Mutating a minibinder against RsbU

A methionine on a helix, with a tyrosine beside it and acidic side chains nearby, marks this site on the serine phosphatase RsbU from Turneriella parva.

The target sequence, possibly a single domain: MCRVRKEFRAEKAAIPQVHDFVRSTLEANGVQGVSRDDLVLACDEAATNIVEHGFTGKSGMTNGDPHFILALNCRQNRVTATFFDSGAKFDPRTAALPDFRKNLAGERRGGYGVYMIRRLVDKIVYSARRRLNITRLVKEVSG

The starting 81-residue minibinder: RVVRVRVTVRFDKDAPIVFARLNLAGKGLPLYRGPVEVDGVTATTVIEVPEEEARRREWTLTARALFEDGTVLGKIFHIRQ

All structures and binding changes here are computed, and none is confirmed by measurement. Each round mutates the binder's parent sequence, the best design so far, and mutations carry forward only where stated.

What do F to I at position 19, R to F at 33 and G to S at 74 do to binding?

Prediction: They greatly impair it. In the parent, F19 rests against target Y112 and M116, and R33 pairs with target E52. Phenylalanine cannot form that salt bridge, but the variant has no reliable pose to confirm a cause.

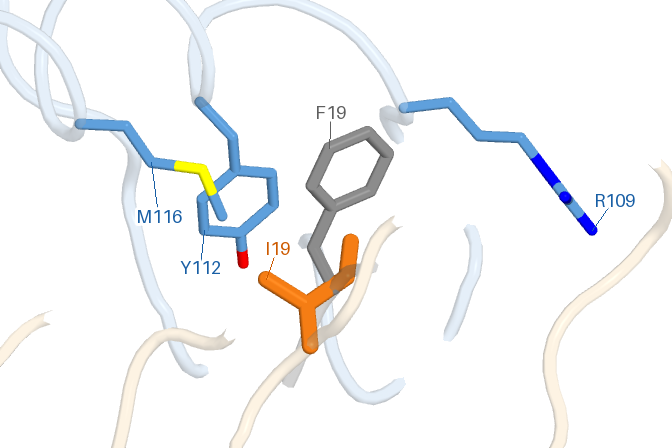
F to I at position 19 near target Y112 and M116, with the old side chain gray, the new orange and target residues blue. Throughout, dashed lines are the polar contacts of just the one model drawn; the discussion ignores those that don't recur across predictions.

Could F to Y at position 19 and A to N at 25 cost the binder some grip?

Prediction: No, the grip stays about the same. Tyrosine keeps an aromatic ring against target Y112 and M116, and asparagine meets target P16. Binder R64 loses its salt bridge to target D44 but hydrogen-bonds to the backbone of target L41.

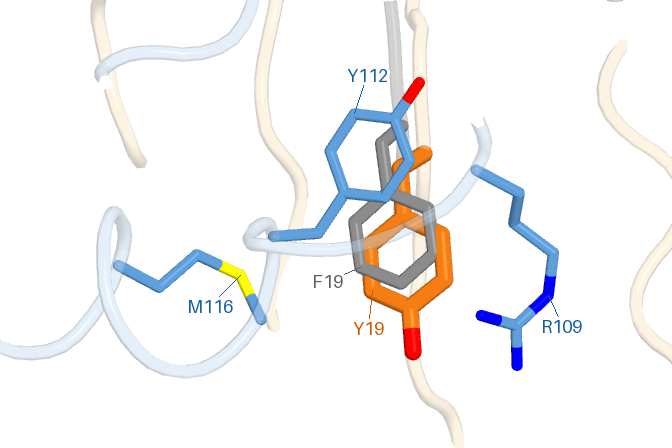
F to Y at position 19, with target Y112 and M116.

With V to I at position 18, L to P at 31 and A to L at 63, should the binder keep, gain or lose binding?

Prediction: It likely loses a great deal. The parent's V18 contacts target F100 and Y112, and its L31 contacts target P16. Proline may distort the binder's loop, though the variant's placement is too uncertain to tell.

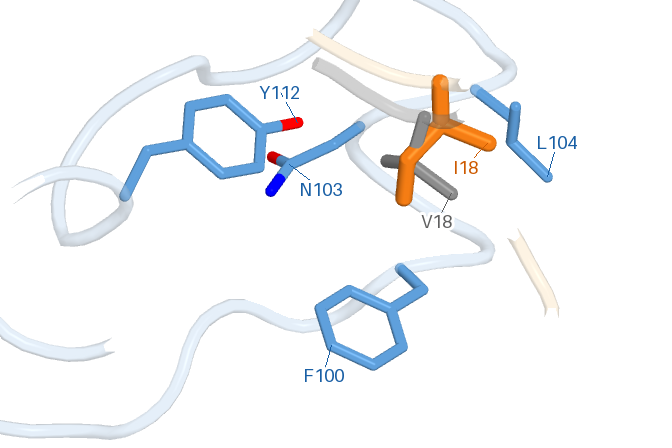
V to I at position 18, with target F100 and Y112.

Where does the variant with R to Y at position 21 and H to Y at 78 land relative to the parent sequence?

Prediction: Below it. Binder Y78 keeps the hydrogen bond to target R23 and adds one to H19. Position 21, however, gives up its salt bridge to target E45, which may outweigh that gain.

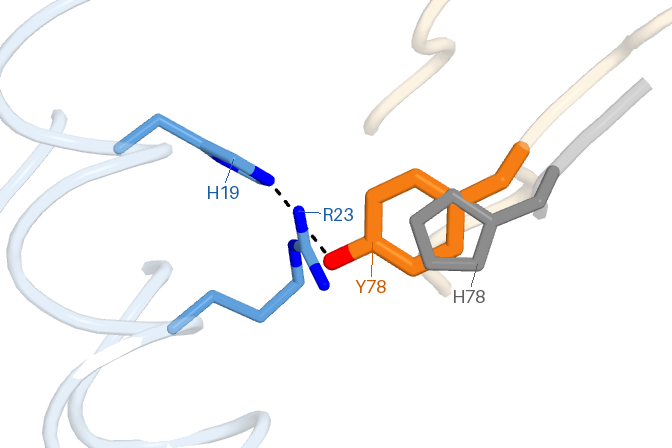
H to Y at position 78, with target H19 and R23.

Do R to A at position 21 and A to T at 63 enhance binding?

Prediction: No, they reduce it. Binder A21 cannot reach target E45, and binder R64 loses its pairing with target D44. Position 63 only grazes target L41 either way, so the missing charge pairs are the likelier cause.

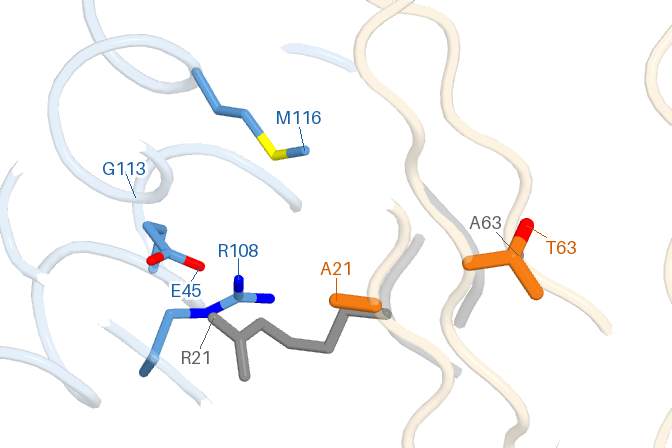
R to A at position 21 and A to T at 63, with target E45 and M116.

Does the binder bind better with F to I at position 19, R to F at 21 and F to M at 67?

Prediction: No, far worse. Binder I19 keeps target Y112 but loses M116. Binder F21 reaches both, at the cost of the salt bridge to target E45, and position 67 loses a faint touch on target F100. The new packing apparently cannot repay these losses.

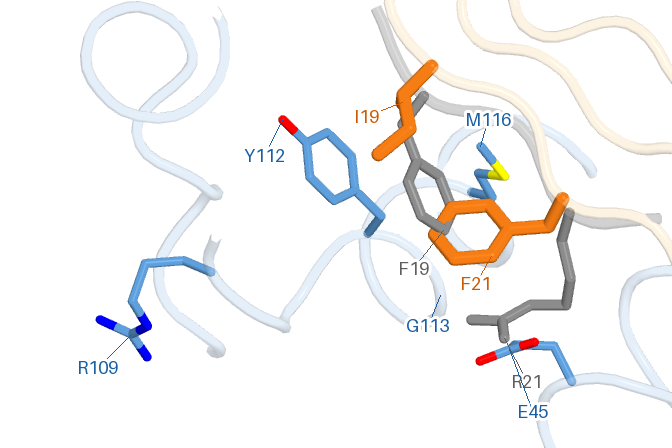
R to F at position 21 and F to I at 19, with target E45, Y112 and M116.

What do R to V at position 64 and I to L at 76 do to binding?

Prediction: They impair it. Valine trades arginine's salt bridges with target D44 and E45 for contact with L41, while binder L76 loses target L41. Valine may be too short to compensate, or leucine may have the less suitable shape at 76.

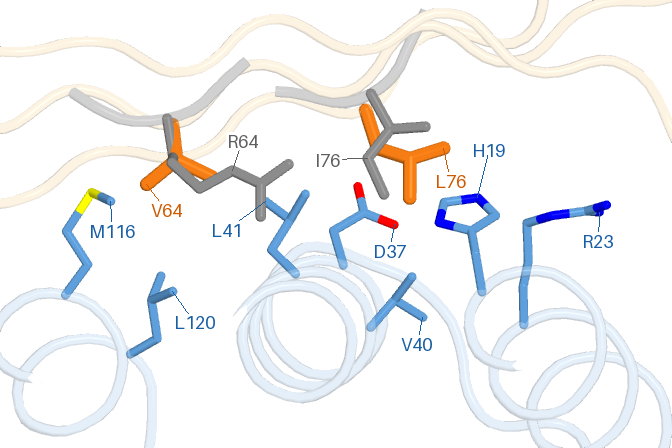
I to L at position 76 and R to V at 64, with target V40, L41 and M116.

Could L to A at position 29 and R to L at 64 loosen the binder's grip?

Prediction: No, the grip tightens, and both mutations join the parent sequence. Binder L64 forgoes the salt bridges to target D44 and E45 but nestles against L41, E45, M116 and L120. Binder L66 also gains target M116. Position 29 still only brushes target P16, so hydrophobic packing around 64 is a plausible, though unisolated, cause.

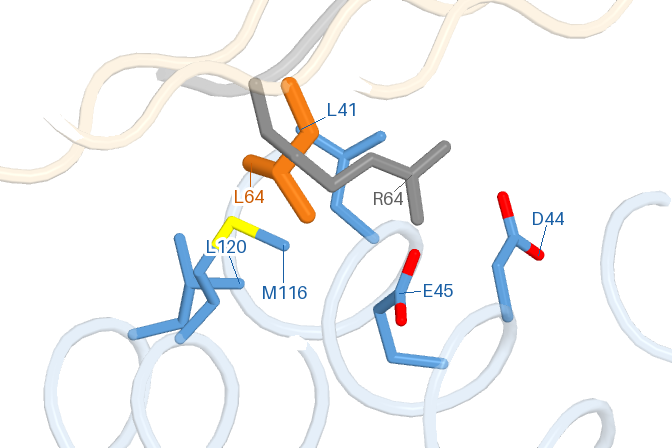
R to L at position 64, with target L41, E45, M116 and L120.

Is binding kept, gained or lost with E to N at position 68, D to L at 69 and G to D at 74?

Prediction: Much of it is likely lost. These positions make little contact in the parent, and the variant cannot be placed reliably. Aspartate at 74 might force a charge against the target's nonpolar L41.

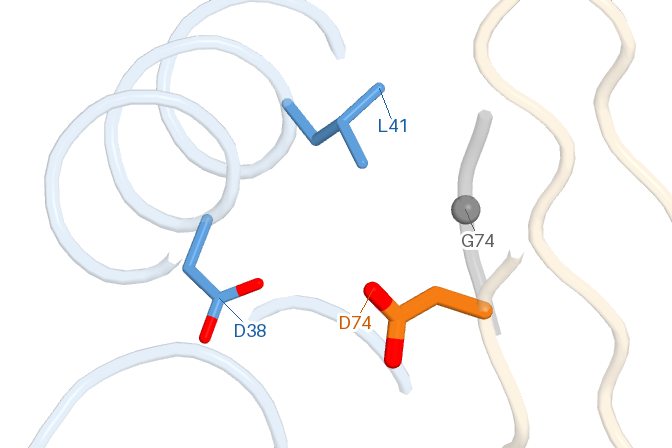
G to D at position 74, with target D38 and L41.

Where do A to F at position 29, G to M at 70 and V to L at 72 leave the binder relative to its parent?

Prediction: Far below it. Binder G70 makes backbone hydrogen bonds to target Y115 and R119; methionine gains F100 but drops the Y115 bond. Positions 29 and 72 keep their partners, suggesting that glycine's backbone freedom matters here.

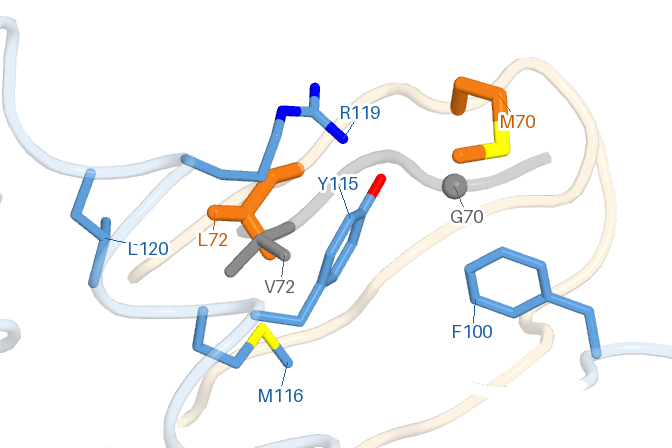
V to L at position 72 and G to M at 70, with target F100, Y115 and R119.

Is binding enhanced by A to V at position 65, G to A at 70 and I to V at 76?

Prediction: No, it is sharply reduced. Binder A70 keeps the backbone bonds, and position 65 still just skims target M116. The shorter V76 loses target H19 and V40, which may underfill that patch, although strain at 70 remains possible.

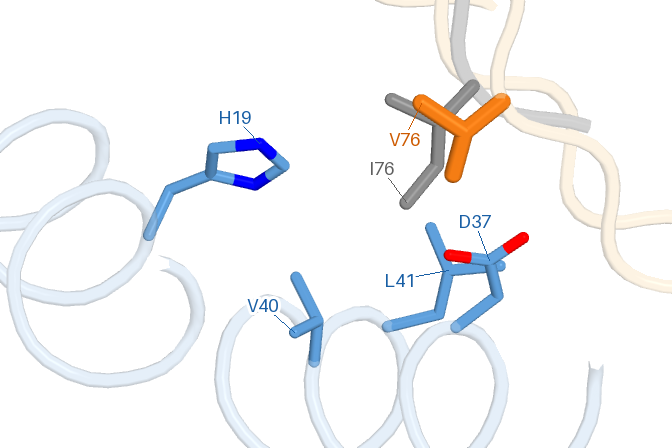
I to V at position 76, with target H19, D37, V40 and L41.

Is binding better with L to S at position 31 and I to R at 76?

Prediction: No, much worse. The parent's L31 covers target I15 and P16, and its I76 sits among target H19, D37, V40 and L41. No dependable pose emerges, perhaps because polar side chains replace both hydrophobic contacts.

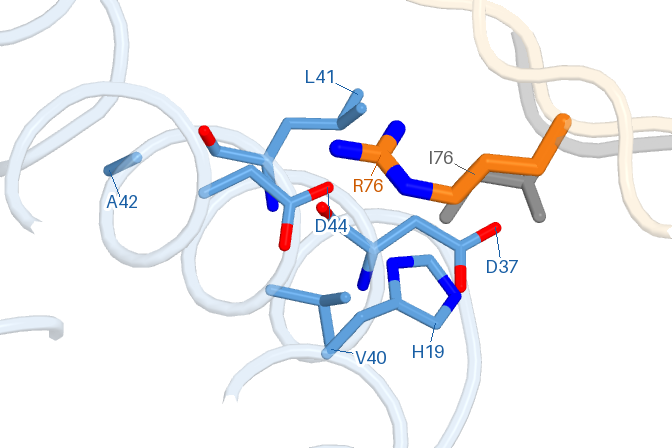
I to R at position 76, laid onto the parent's pose, with target H19, D37, V40 and L41.

How do T to Y at position 62 and E to L at 68 affect binding?

Prediction: They severely impair it. Tyrosine keeps target L41 and adds H19, while leucine settles on target F100. But the binder shifts, breaking the links from its R33 to target E52 and its G70 to target R119. The added bulk may displace it.

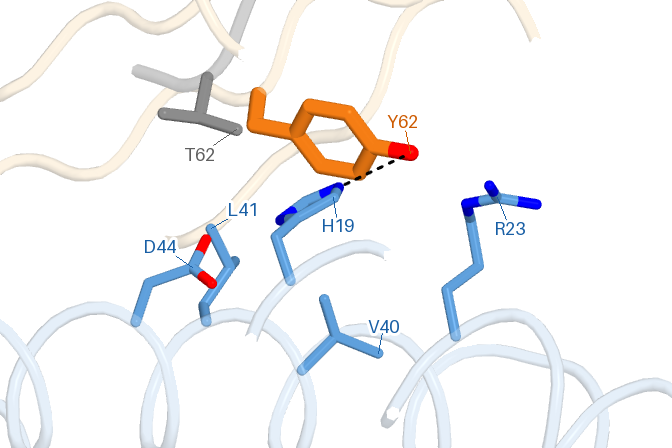
T to Y at position 62, with target H19 and L41.

Could R to L at position 21, E to P at 68 and V to I at 72 weaken the grip?

Prediction: Yes, it loosens greatly. Binder I72 adds target Y115, but leucine forfeits position 21's salt bridge to target E45. Proline makes no lasting contact and may bend the loop, as nearby binder L66 loses target Y112.

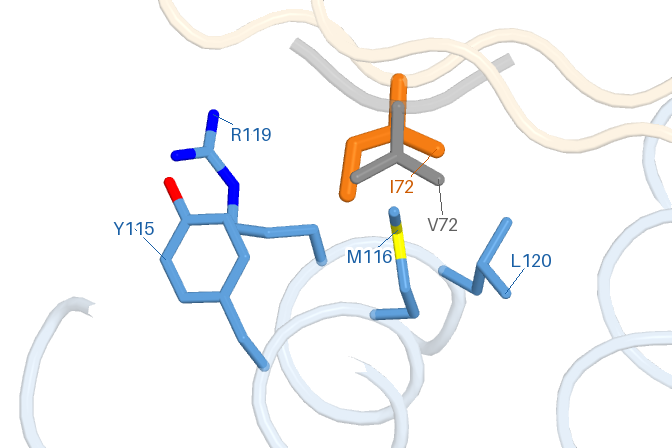
V to I at position 72, with target Y115, M116, R119 and L120.

Should L to E at position 31 and L to F at 66 preserve, raise or lower binding?

Prediction: They likely lower it greatly. Binder E31 still meets target I15 and P16, putting a charge on a nonpolar surface. Binder F66 reaches target P98 but leaves F100 and M116. Either mismatch could be responsible.

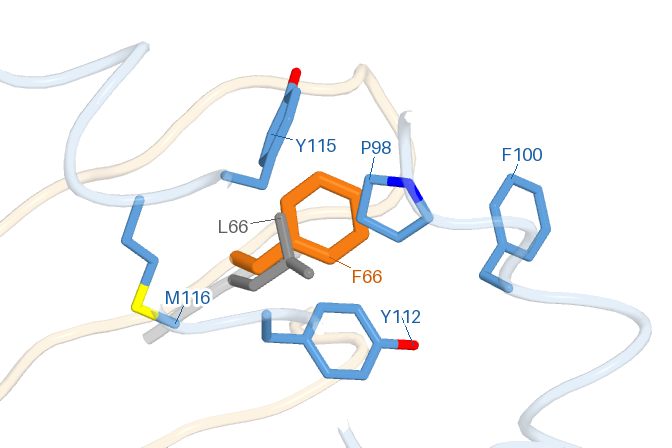
L to F at position 66, with target P98, F100 and M116.

Where does the variant with R to H at position 33 and L to Y at 64 stand against the parent sequence?

Prediction: Far below it. Histidine escapes the like charge of target K12 but loses the salt bridge to E52. Tyrosine hydrogen-bonds to target E45 yet leaves L120, possibly a poor trade.

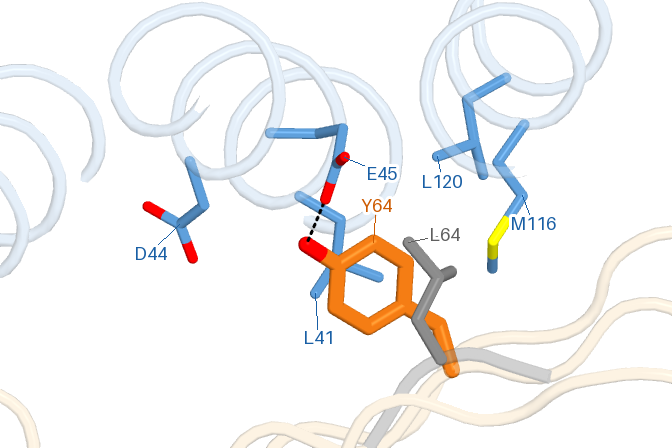
L to Y at position 64, with target E45, M116 and L120.

Do Y to R at position 32, F to L at 67 and I to R at 76 strengthen binding?

Prediction: No, they greatly reduce it. Of these parent residues, only I76 steadily contacts the target. Again a variant with arginine there has no trustworthy pose, suggesting that a long, charged side chain fits poorly beside target V40 and L41.

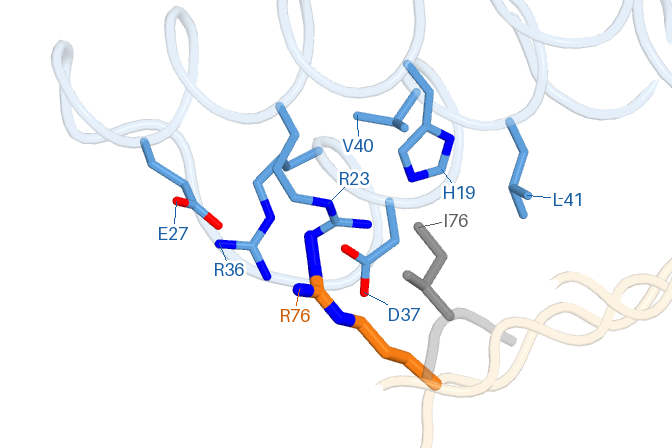
I to R at position 76, with target H19, D37, V40 and L41.

Does the binder hold the target better with V to A at position 5, A to M at 25 and T to S at 71?

Prediction: Yes, better, and all three join the parent sequence. Methionine keeps alanine's contact with target P16 and extends to H19. Position 5 stays off the interface and 71 only grazes target R119, so methionine's reach may explain the gain, though it is not tested alone.

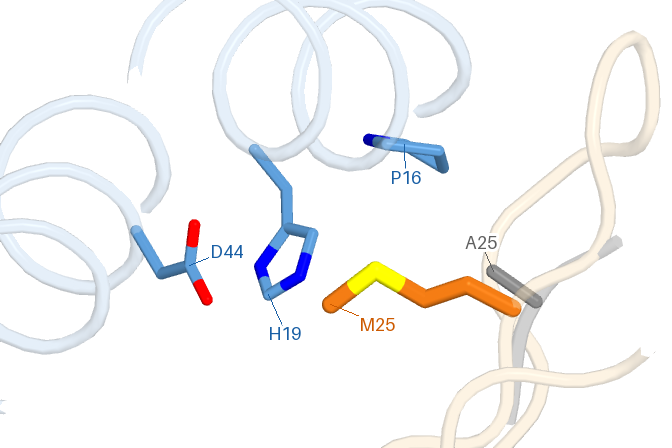
A to M at position 25, with target P16 and H19.

What happens to binding with R to H at position 21, L to F at 64 and E to D at 68?

Prediction: It is impaired. Histidine loses the salt bridge to target E45, phenylalanine leaves E45 for Y115 and R119, and aspartate makes no stable contact. The binder shifts, perhaps to fit the larger ring, and its V18 leaves target F100 and Y112.

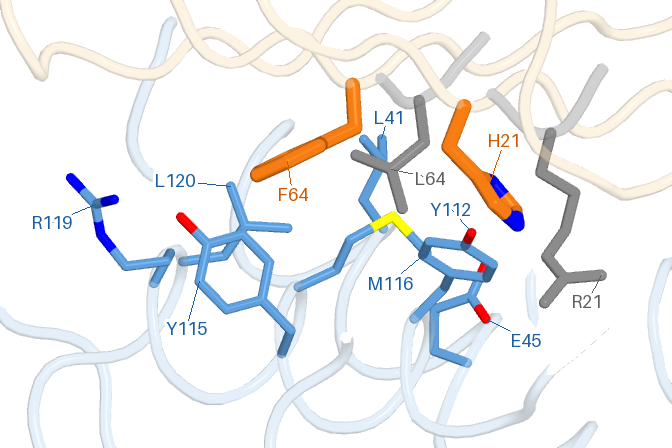
L to F at position 64 and R to H at 21, with target E45, Y115, M116 and R119.

The best design is predicted to bind far better than the start. It carries V to A at position 5, A to M at 25, L to A at 29, R to L at 64 and T to S at 71.

Its sequence: RVVRARVTVRFDKDAPIVFARLNLMGKGAPLYRGPVEVDGVTATTVIEVPEEEARRREWTLTALALFEDGSVLGKIFHIRQ

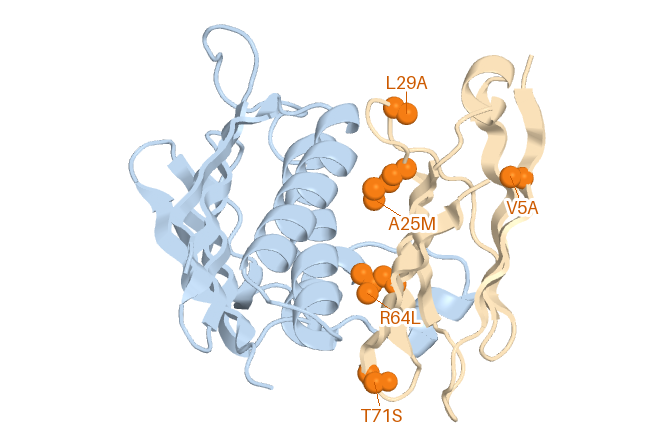
The final complex, with the target pale blue, the binder pale orange and side chains that differ from the start as orange spheres.

The predictions favor binder strands that lay closely fitting hydrophobic side chains across the target's helices. Around target M116 and its neighbors F100, Y112, Y115 and L120, that means binder V18, L64, L66, V72 and an aromatic ring at 19. They also favor binder I76 against target V40 and L41, and binder M25 and L31 over target P16. The favored polar links are salt bridges from binder R21 and R33 to target E45 and E52, respectively, and backbone bonds from binder G70 to target Y115 and R119.

Because every round combines mutations, single-position preferences remain inferences. With that caution, the predictions argue against replacing binder R21 or G70, placing charge at 31, 74 or 76, and putting aromatic rings at 62, 64 or 66.